# Designing a minibinder for a DUF1836 protein

The target was a DUF1836 domain-containing protein from Erysipelotrichaceae, possibly just one domain of it: MENHALKELAIPRWEELPDLDLYMDQVLSYINSRLEPLSIGEEKTVLTSSMVNNYVKTNIVKPPVKKHYKRYHLAYLFVVMLMKRCFSLSEISRLIRVYSNIEDPERVSRDYNKFITVFESCLREMLETGHSDTEFIADPTLEQQIMINVIRTLCSKIWVQYSLRTVEENGTVTS

The starting design was a 63-residue minibinder: DLRRLRRAAIAAFLEIDDADYHFRRARTAKSTDEAIIYYGAYALYNGHSINAFDDFIREMLSQ

In silico complex, binder last:
Amino acid sequence: MENHALKELAIPRWEELPDLDLYMDQVLSYINSRLEPLSIGEEKTVLTSSMVNNYVKTNIVKPPVKKHYKRYHLAYLFVVMLMKRCFSLSEISRLIRVYSNIEDPERVSRDYNKFITVFESCLREMLETGHSDTEFIADPTLEQQIMINVIRTLCSKIWVQYSLRTVEENGTVTS
Amino acid sequence: DLRRLRRAAIAAFLEIDDADYHFRRARTAKSTDEAIIYYGAYALYNGHSINAFDDFIREMLSQ
Repeated sequence: MENHALKELAIPRWEELPDLDLYMDQVLSYINSRLEPLSIGEEKTVLTSSMVNNYVKTNIVKPPVKKHYKRYHLAYLFVVMLMKRCFSLSEISRLIRVYSNIEDPERVSRDYNKFITVFESCLREMLETGHSDTEFIADPTLEQQIMINVIRTLCSKIWVQYSLRTVEENGTVTS
Repeated sequence: DLRRLRRAAIAAFLEIDDADYHFRRARTAKSTDEAIIYYGAYALYNGHSINAFDDFIREMLSQ
């Protein structure tokens, strides 16, 4: 209980992502090993090759070059796998387009890091106290409000899933 | 308190996309809180985790 894997969740920041050309199996292994803590009870967080192919087909993720995936594919896949927990692919596509209108590649890395950092902070607070105050910015833009509310939705659902599993395990242990 | 400082560091990190800015603000800080906030923002910019940030804050507050 005290060493629950969810508290050990550490999604790589942009600078930690492999800057190498990766084949599909390497992508799946990399993503799945780092998202395993989010597999709570019956809710499994597992990326498959068919899912990646579907995300490419539907323009959620850019296509690979000669079957190789790059750092930016990994970043998008982490975000998509988190959002997929609460949002439809149609909603995810629209959310990504809010950010993808940015032509600056450095903005992509910064936006990824911002999303992951705020997500992990809010999840940590939720697990520690049962709530999270996500008002980091005094006068947020609509884009910032959307990002914060996506994160609040994800963290609230994860908290419920974790809490339900904990209740079920404690009941099982005492019986 | 740890949560307040974490939130302020994240706010600074979200506001300014410039690691050198955060580093300079941290080095010229006039209070322990200000130093923690801007060193924290600098660390977050460089990809450090929330766990590492919390450990840093706990160490600074114990002094």

The site on the target was mostly helical and rich in charge. It ran from basic R110 and K114, past T117, V118 and S121, to R124 and its acidic neighbours E120, E125 and E128. A loop contributed D133 and the hydrophobic F136 and I137, while E8, R13 and E16 came from near the N-terminus.

Every structure and effect on binding described here came from computation, not experiment. A script made each variant by mutating the baseline, meaning the best design so far. Mutated positions always belong to the binder.

## Helix 1 and the scaffold behind it

The first variant changed F to Y at position 13, in helix 1, and predicted affinity was higher. The starting design could not be placed reliably on the target, so F13 offered no contacts for comparison. Y13 rested against the target's K114 and T117 and formed a hydrogen bond to the K114 backbone. Tyrosine adds a hydroxyl to the phenylalanine ring, which may have helped fix the binder's orientation. This variant became the baseline.

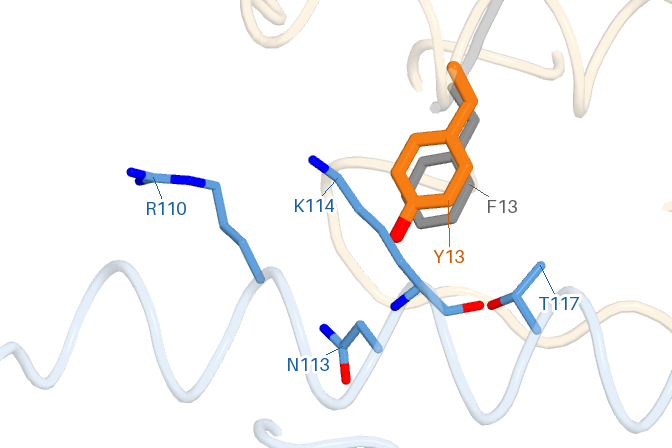
F to Y at position 13, with the old side chain in gray, the new one in orange, and target residues R110, N113, K114 and T117 in blue. Only one of the repeated predictions is pictured each time, with dashes for its possible hydrogen bonds; the text follows the consensus of the predictions, so the two can differ.

Next came F to L at position 23, R to Q at position 27, H to A at position 48 and F to L at position 53. Together they were predicted to boost binding greatly. Positions 23 and 27 in helix 2 and position 53 in helix 4 had no lasting contact with the target before or after, and loop position 48 only grazed the target's R13. Elsewhere, the binder's R7 gained a salt bridge to the target's D133. The benefit may have been indirect, through the packing of the binder's helices, but no single mutation could be credited. All four were carried forward.

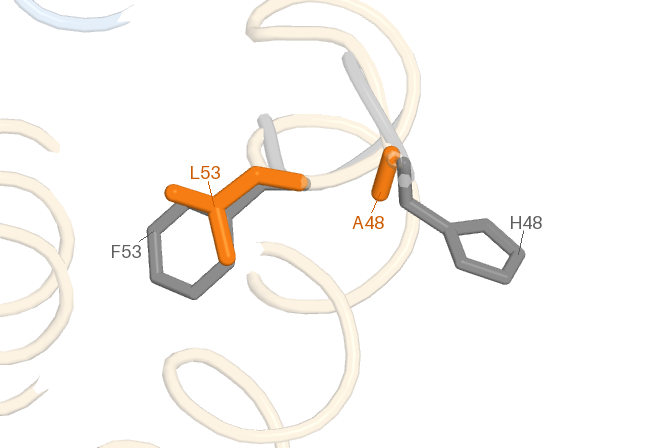
H to A at position 48 and F to L at position 53, with no target residue near enough to draw.

A variant with R to K at position 6, Y to F at position 45, A to E at position 48 and S to T at position 49 had much lower predicted affinity. In helix 1, K6 kept a positive charge near the target's R124, as R6 had. In helix 3, F45 leaned on the target's R110, which Y45 had only brushed, and loop positions 48 and 49 stayed peripheral. The binder's I50 moved from the target's E120 to T117, and the binder's E15 met the target's I137. These modest changes did not explain so large a loss. The baseline stayed.

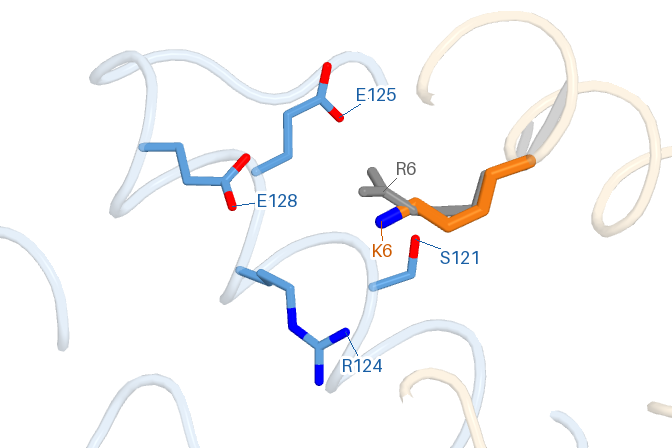
R to K at position 6, beside target residues S121, R124, E125 and E128.

## Around the target's D133 and F136

Changing R to F at position 7, L to V at position 44 and D to K at position 54 was expected to reduce affinity sharply. In the baseline, R7 in helix 1 formed salt bridges with the target's E125 and D133 and lay against F136. L44 in helix 3 touched the target's T117, and D54 in helix 4 paired with the target's R124. The variant had no reliable binding orientation and was dropped. Plausibly, removing one complementary charge and reversing another cost too much, though the shorter valine could also have contributed.

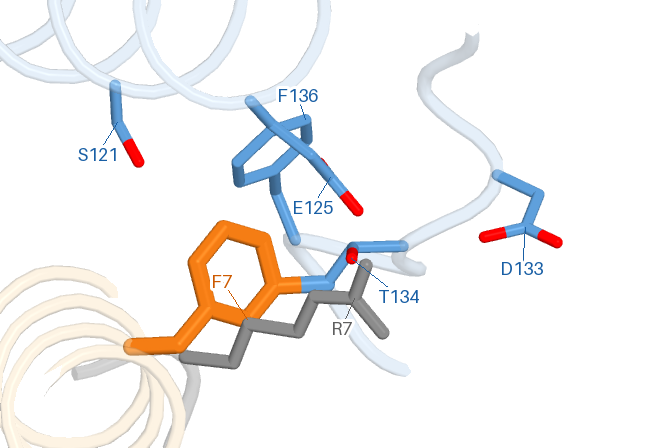
R to F at position 7, with target residues E125, D133 and F136.

The combination of R to M at position 7, D to N at position 17 and Y to R at position 45 was predicted to diminish binding greatly. M7 lay against the target's E125, T134 and F136 but could form no salt bridges. In the loop after helix 1, D17 had paired with the target's R110 and K114, whereas neutral N17 merely rested on R110. R45 made no persistent contact. The binder also lost A11's contact with the target's F136 and Y13's hydrogen bond. This suggested that similar shape was no substitute for charge, and the variant was set aside.

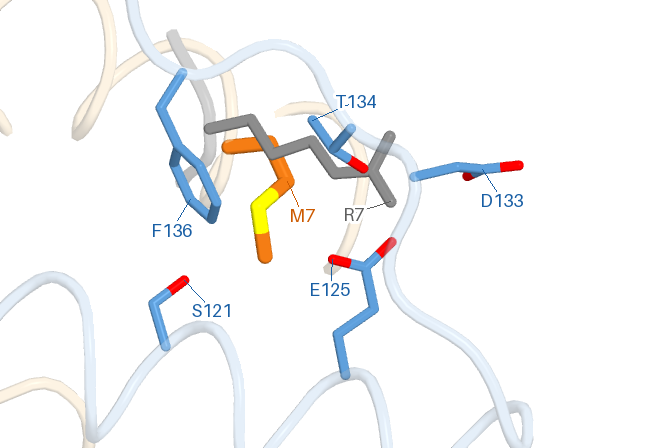
R to M at position 7, near target residues E125, D133, T134 and F136.

On its own, A to G at position 11 left predicted affinity about the same. The alanine methyl in helix 1 had sat against the target's F136, which glycine hardly reached. That small contact apparently contributed little. The baseline kept A11.

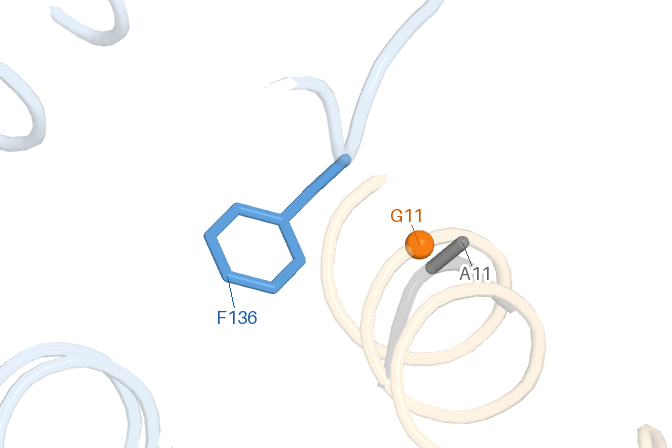
A to G at position 11, opposite the target's F136.

With R to L at position 7, D to L at position 17 and L to Y at position 44, predicted affinity was lower. L7 touched the target's T134 and F136, and L17 its N113 and K114, but their predecessors' salt bridges were gone. Y44 lost contact with the target's T117. The binder shifted, giving up Y13's hydrogen bond, while its R3 paired with the target's E125 and its D18 with R110 and K114. These replacement salt bridges may have softened the loss, but the baseline stood.

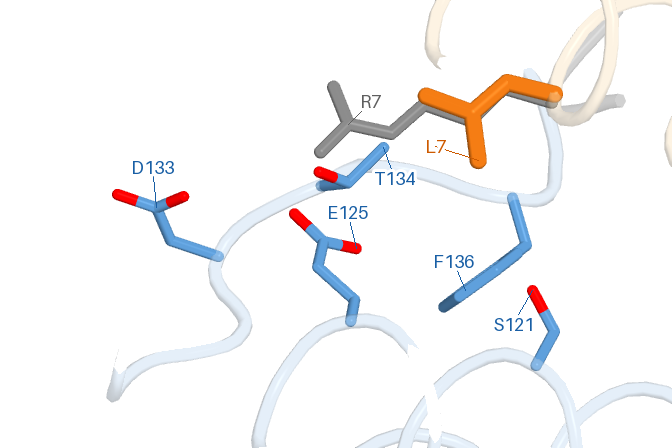
R to L at position 7, with target residues E125, D133, T134 and F136.

Another variant carried R to K at position 7, A to P at position 11, Y to N at position 13 and N to D at position 46. It was expected to reduce affinity severely and was discarded. No dependable placement emerged, so the cause was uncertain. Proline tends to break helices, and asparagine lacks the ring that Y13 had laid on the target's K114 and T117. Both seemed likelier causes than K7, which preserved a positive charge, or D46 in helix 3, where N46 had only skimmed the target's E15.

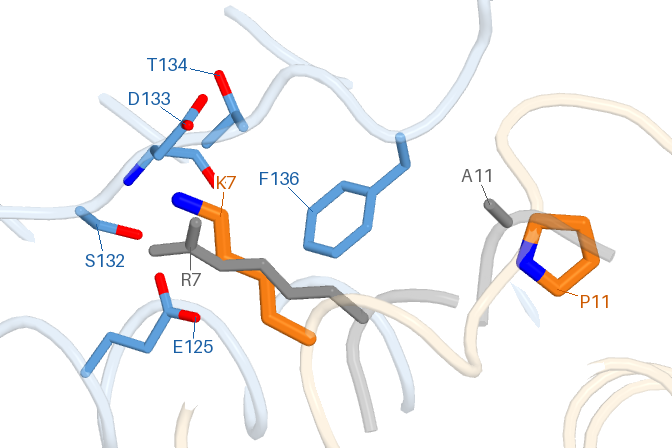
R to K at position 7 and A to P at position 11, laid onto the baseline's pose near target residues E125, D133 and F136.

## The body of helix 3

Mutating I to A at position 37 and A to L at position 43 was predicted to boost binding. Neither helix 3 position engaged the target consistently, before or after, so contacts did not explain the gain. Shrinking one side chain and enlarging another may have adjusted the binder's own packing. Both mutations joined the baseline.

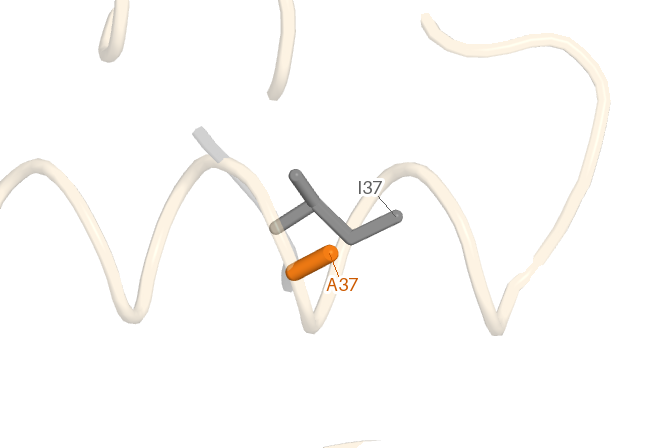
I to A at position 37, with no target residue close enough to show.

## Along the target helix from K114 to R124

For Y to L at position 13, T to K at position 32 and N to L at position 51, predicted affinity was far lower. L13 only grazed the target's T117, losing tyrosine's packing and hydrogen bond at K114. In helix 4, L51 lay against the target's R124, to which N51 had hydrogen-bonded. Position 32 in helix 3 stayed out of the interface. The missing ring was a plausible cause, though it was not tested alone here. None of these mutations was kept.

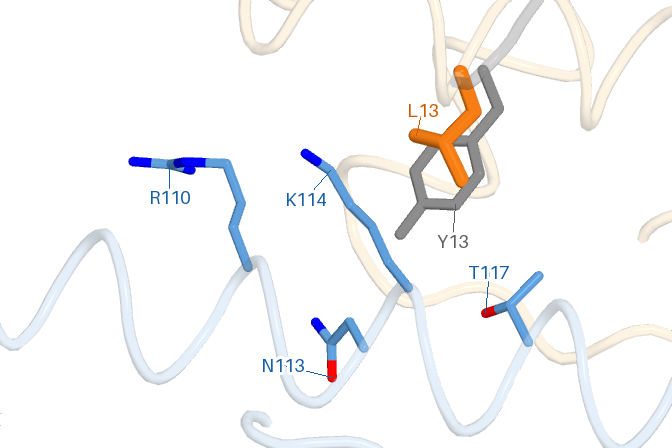
Y to L at position 13, facing target residues R110, N113, K114 and T117.

Together, R to T at position 6, L to I at position 14, N to D at position 51 and D to W at position 54 were predicted to diminish binding strongly. T6 lost R6's salt bridge to the target's E128, and the binder's R3 switched from E128 to E125. W54 rested on the target's R124 without D54's charge, although D51 supplied a new salt bridge there. In helix 1, I14 retained L14's contacts with the target's V118, F136 and I137 but left K114 for Q144 and M147. The new contacts apparently did not make up for the old, and the baseline was unchanged.

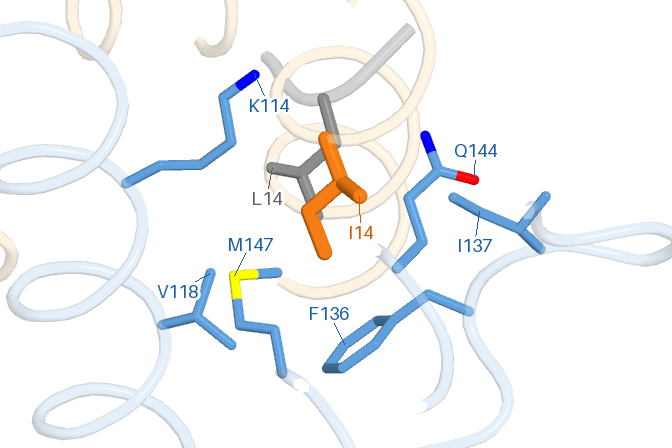
L to I at position 14, among target residues K114, V118, F136, I137, Q144 and M147.

The next variant combined A to S at position 11, Y to F at position 13 and N to P at position 51, and was expected to reduce affinity. S11 added a hydrogen bond to the backbone of the target's F136. F13 still covered the target's K114 and T117, and P51 touched its R124, but neither made its predecessor's hydrogen bond. The binder's D54 and R58 also came near like charges, the target's E128 and R124. The missing hydroxyl or a proline in helix 4 could have been responsible. This variant was not retained.

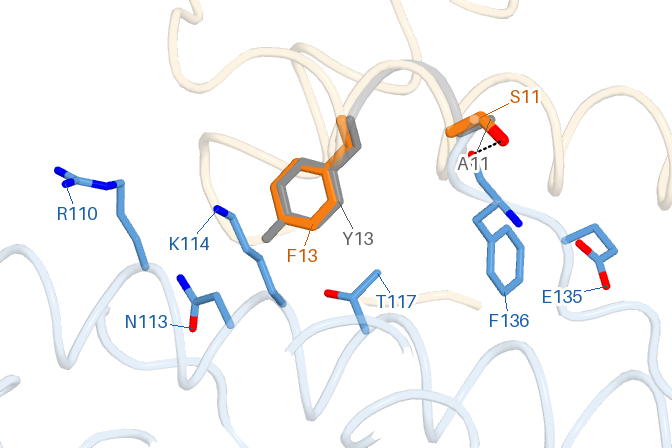
Y to F at position 13 and A to S at position 11, with target residues K114, T117 and F136.

The single mutation D to E at position 54 made no appreciable difference to predicted affinity. E54 preserved the salt bridge to the target's R124 and added packing against it, but also approached the target's negatively charged E128. Those effects may have cancelled out. D54 remained in the baseline.

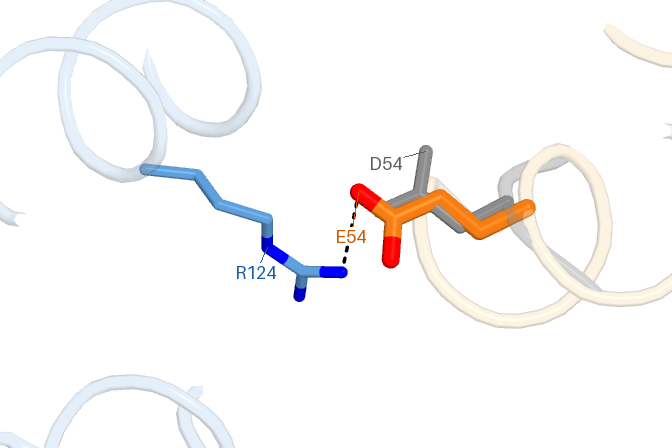
D to E at position 54, beside the target's R124.

Changing Y to R at position 13, with nothing else altered, gave much lower predicted affinity. Y13 had nestled against the target's K114 and T117, but with arginine the binder could no longer be placed with confidence. Losing the ring while adding positive charge near the target's R110 and K114 was probably a poor match. The tyrosine stayed.

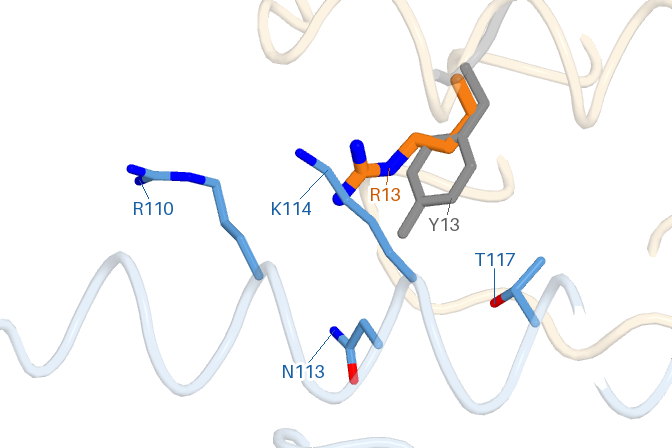
Y to R at position 13, laid onto the baseline's pose beside target residues R110, N113, K114 and T117.

## Helix 4 and the target's N-terminal region

A variant with I to V at position 10, N to L at position 51 and S to A at position 62 was expected to enhance affinity. V10 in helix 1 kept I10's contact with the target's F136, and position 62 in helix 4 remained outside the interface. L51 gave up the hydrogen bond to the target's R124 and settled against its E8, while the binder's I50 gained a backbone hydrogen bond to the target's E120. Helix 4 may have seated better, although no mutation was isolated. L51 had also appeared in the unfavorable variant containing L13, which strengthened the suspicion that position 13 drove that loss. All three mutations entered the baseline.

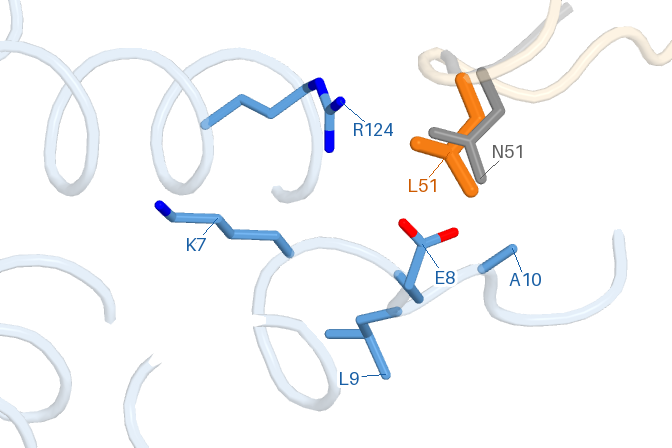
N to L at position 51, with target residues K7, E8, L9, A10 and R124.

Introducing R to E at position 7, S to H at position 49, L to R at position 51 and R to E at position 58 was predicted to diminish binding. Several contacts looked helpful: H49 hydrogen-bonded to the target's R13 and E16 where S49 had made only glancing contact, R51 paired with the target's E8, and E58 removed a positive charge near the target's R124. However, E7 turned the salt bridge with the target's E125 into a meeting of like charges, and the binder's I50 lost its backbone hydrogen bond. Those costs may have outweighed the gains, and the baseline held.

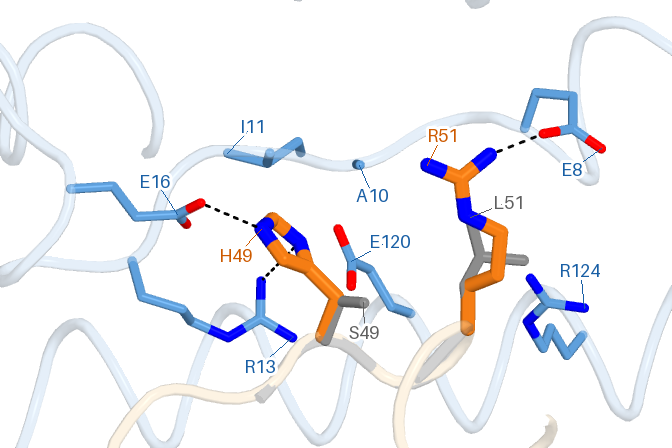
S to H at position 49 and L to R at position 51, near target residues E8, A10, R13 and E16.

## The whole interface

The best design overall was the baseline that gained V10, L51 and A62: DLRRLRRAAVAAYLEIDDADYHLRRAQTAKSTDEAIAYYGAYLLYNGASILALDDFIREMLAQ

It also carried Y13, L23, Q27, A37, L43, A48 and L53 from earlier variants. Its predicted affinity was far higher than the starting design's, and its interface was modelled with confidence.

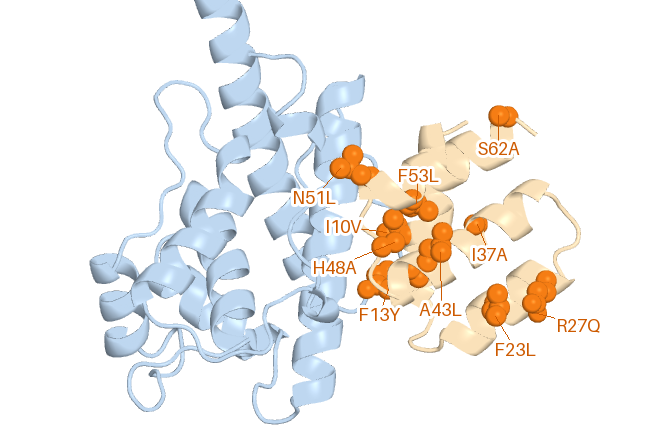
The final complex, with the target in pale blue, the binder in pale orange and side chains that differ from the start as orange spheres.

The predictions favored a nonpolar face on helix 1, with V10, A11 and L14 against the target's F136 and L14 also reaching V118 and I137. Position 11 tolerated glycine. Position 13 favored an aromatic ring, preferably tyrosine, over the target's K114 and T117, although its hydrogen bond was not evident in the final model. The binder's L44, I50 and L51 extended the packing to the target's T117, E120 and E8, respectively.

Around that face, the predictions favored complementary charges: arginines at positions 3 and 6 for the target's E128, arginine at 7 for E125, aspartate at 17 for R110 and K114, and either acidic residue at 54 for R124. Much of this evidence came from combined mutations, so individual contributions remained uncertain. Variants that removed or reversed these charges, put leucine, asparagine or arginine at position 13, or placed proline in a contacting helix all had lower predicted affinity. The predictions also rewarded some sets of mutations with little or no target contact, making the scaffold behind the interface worth exploring too.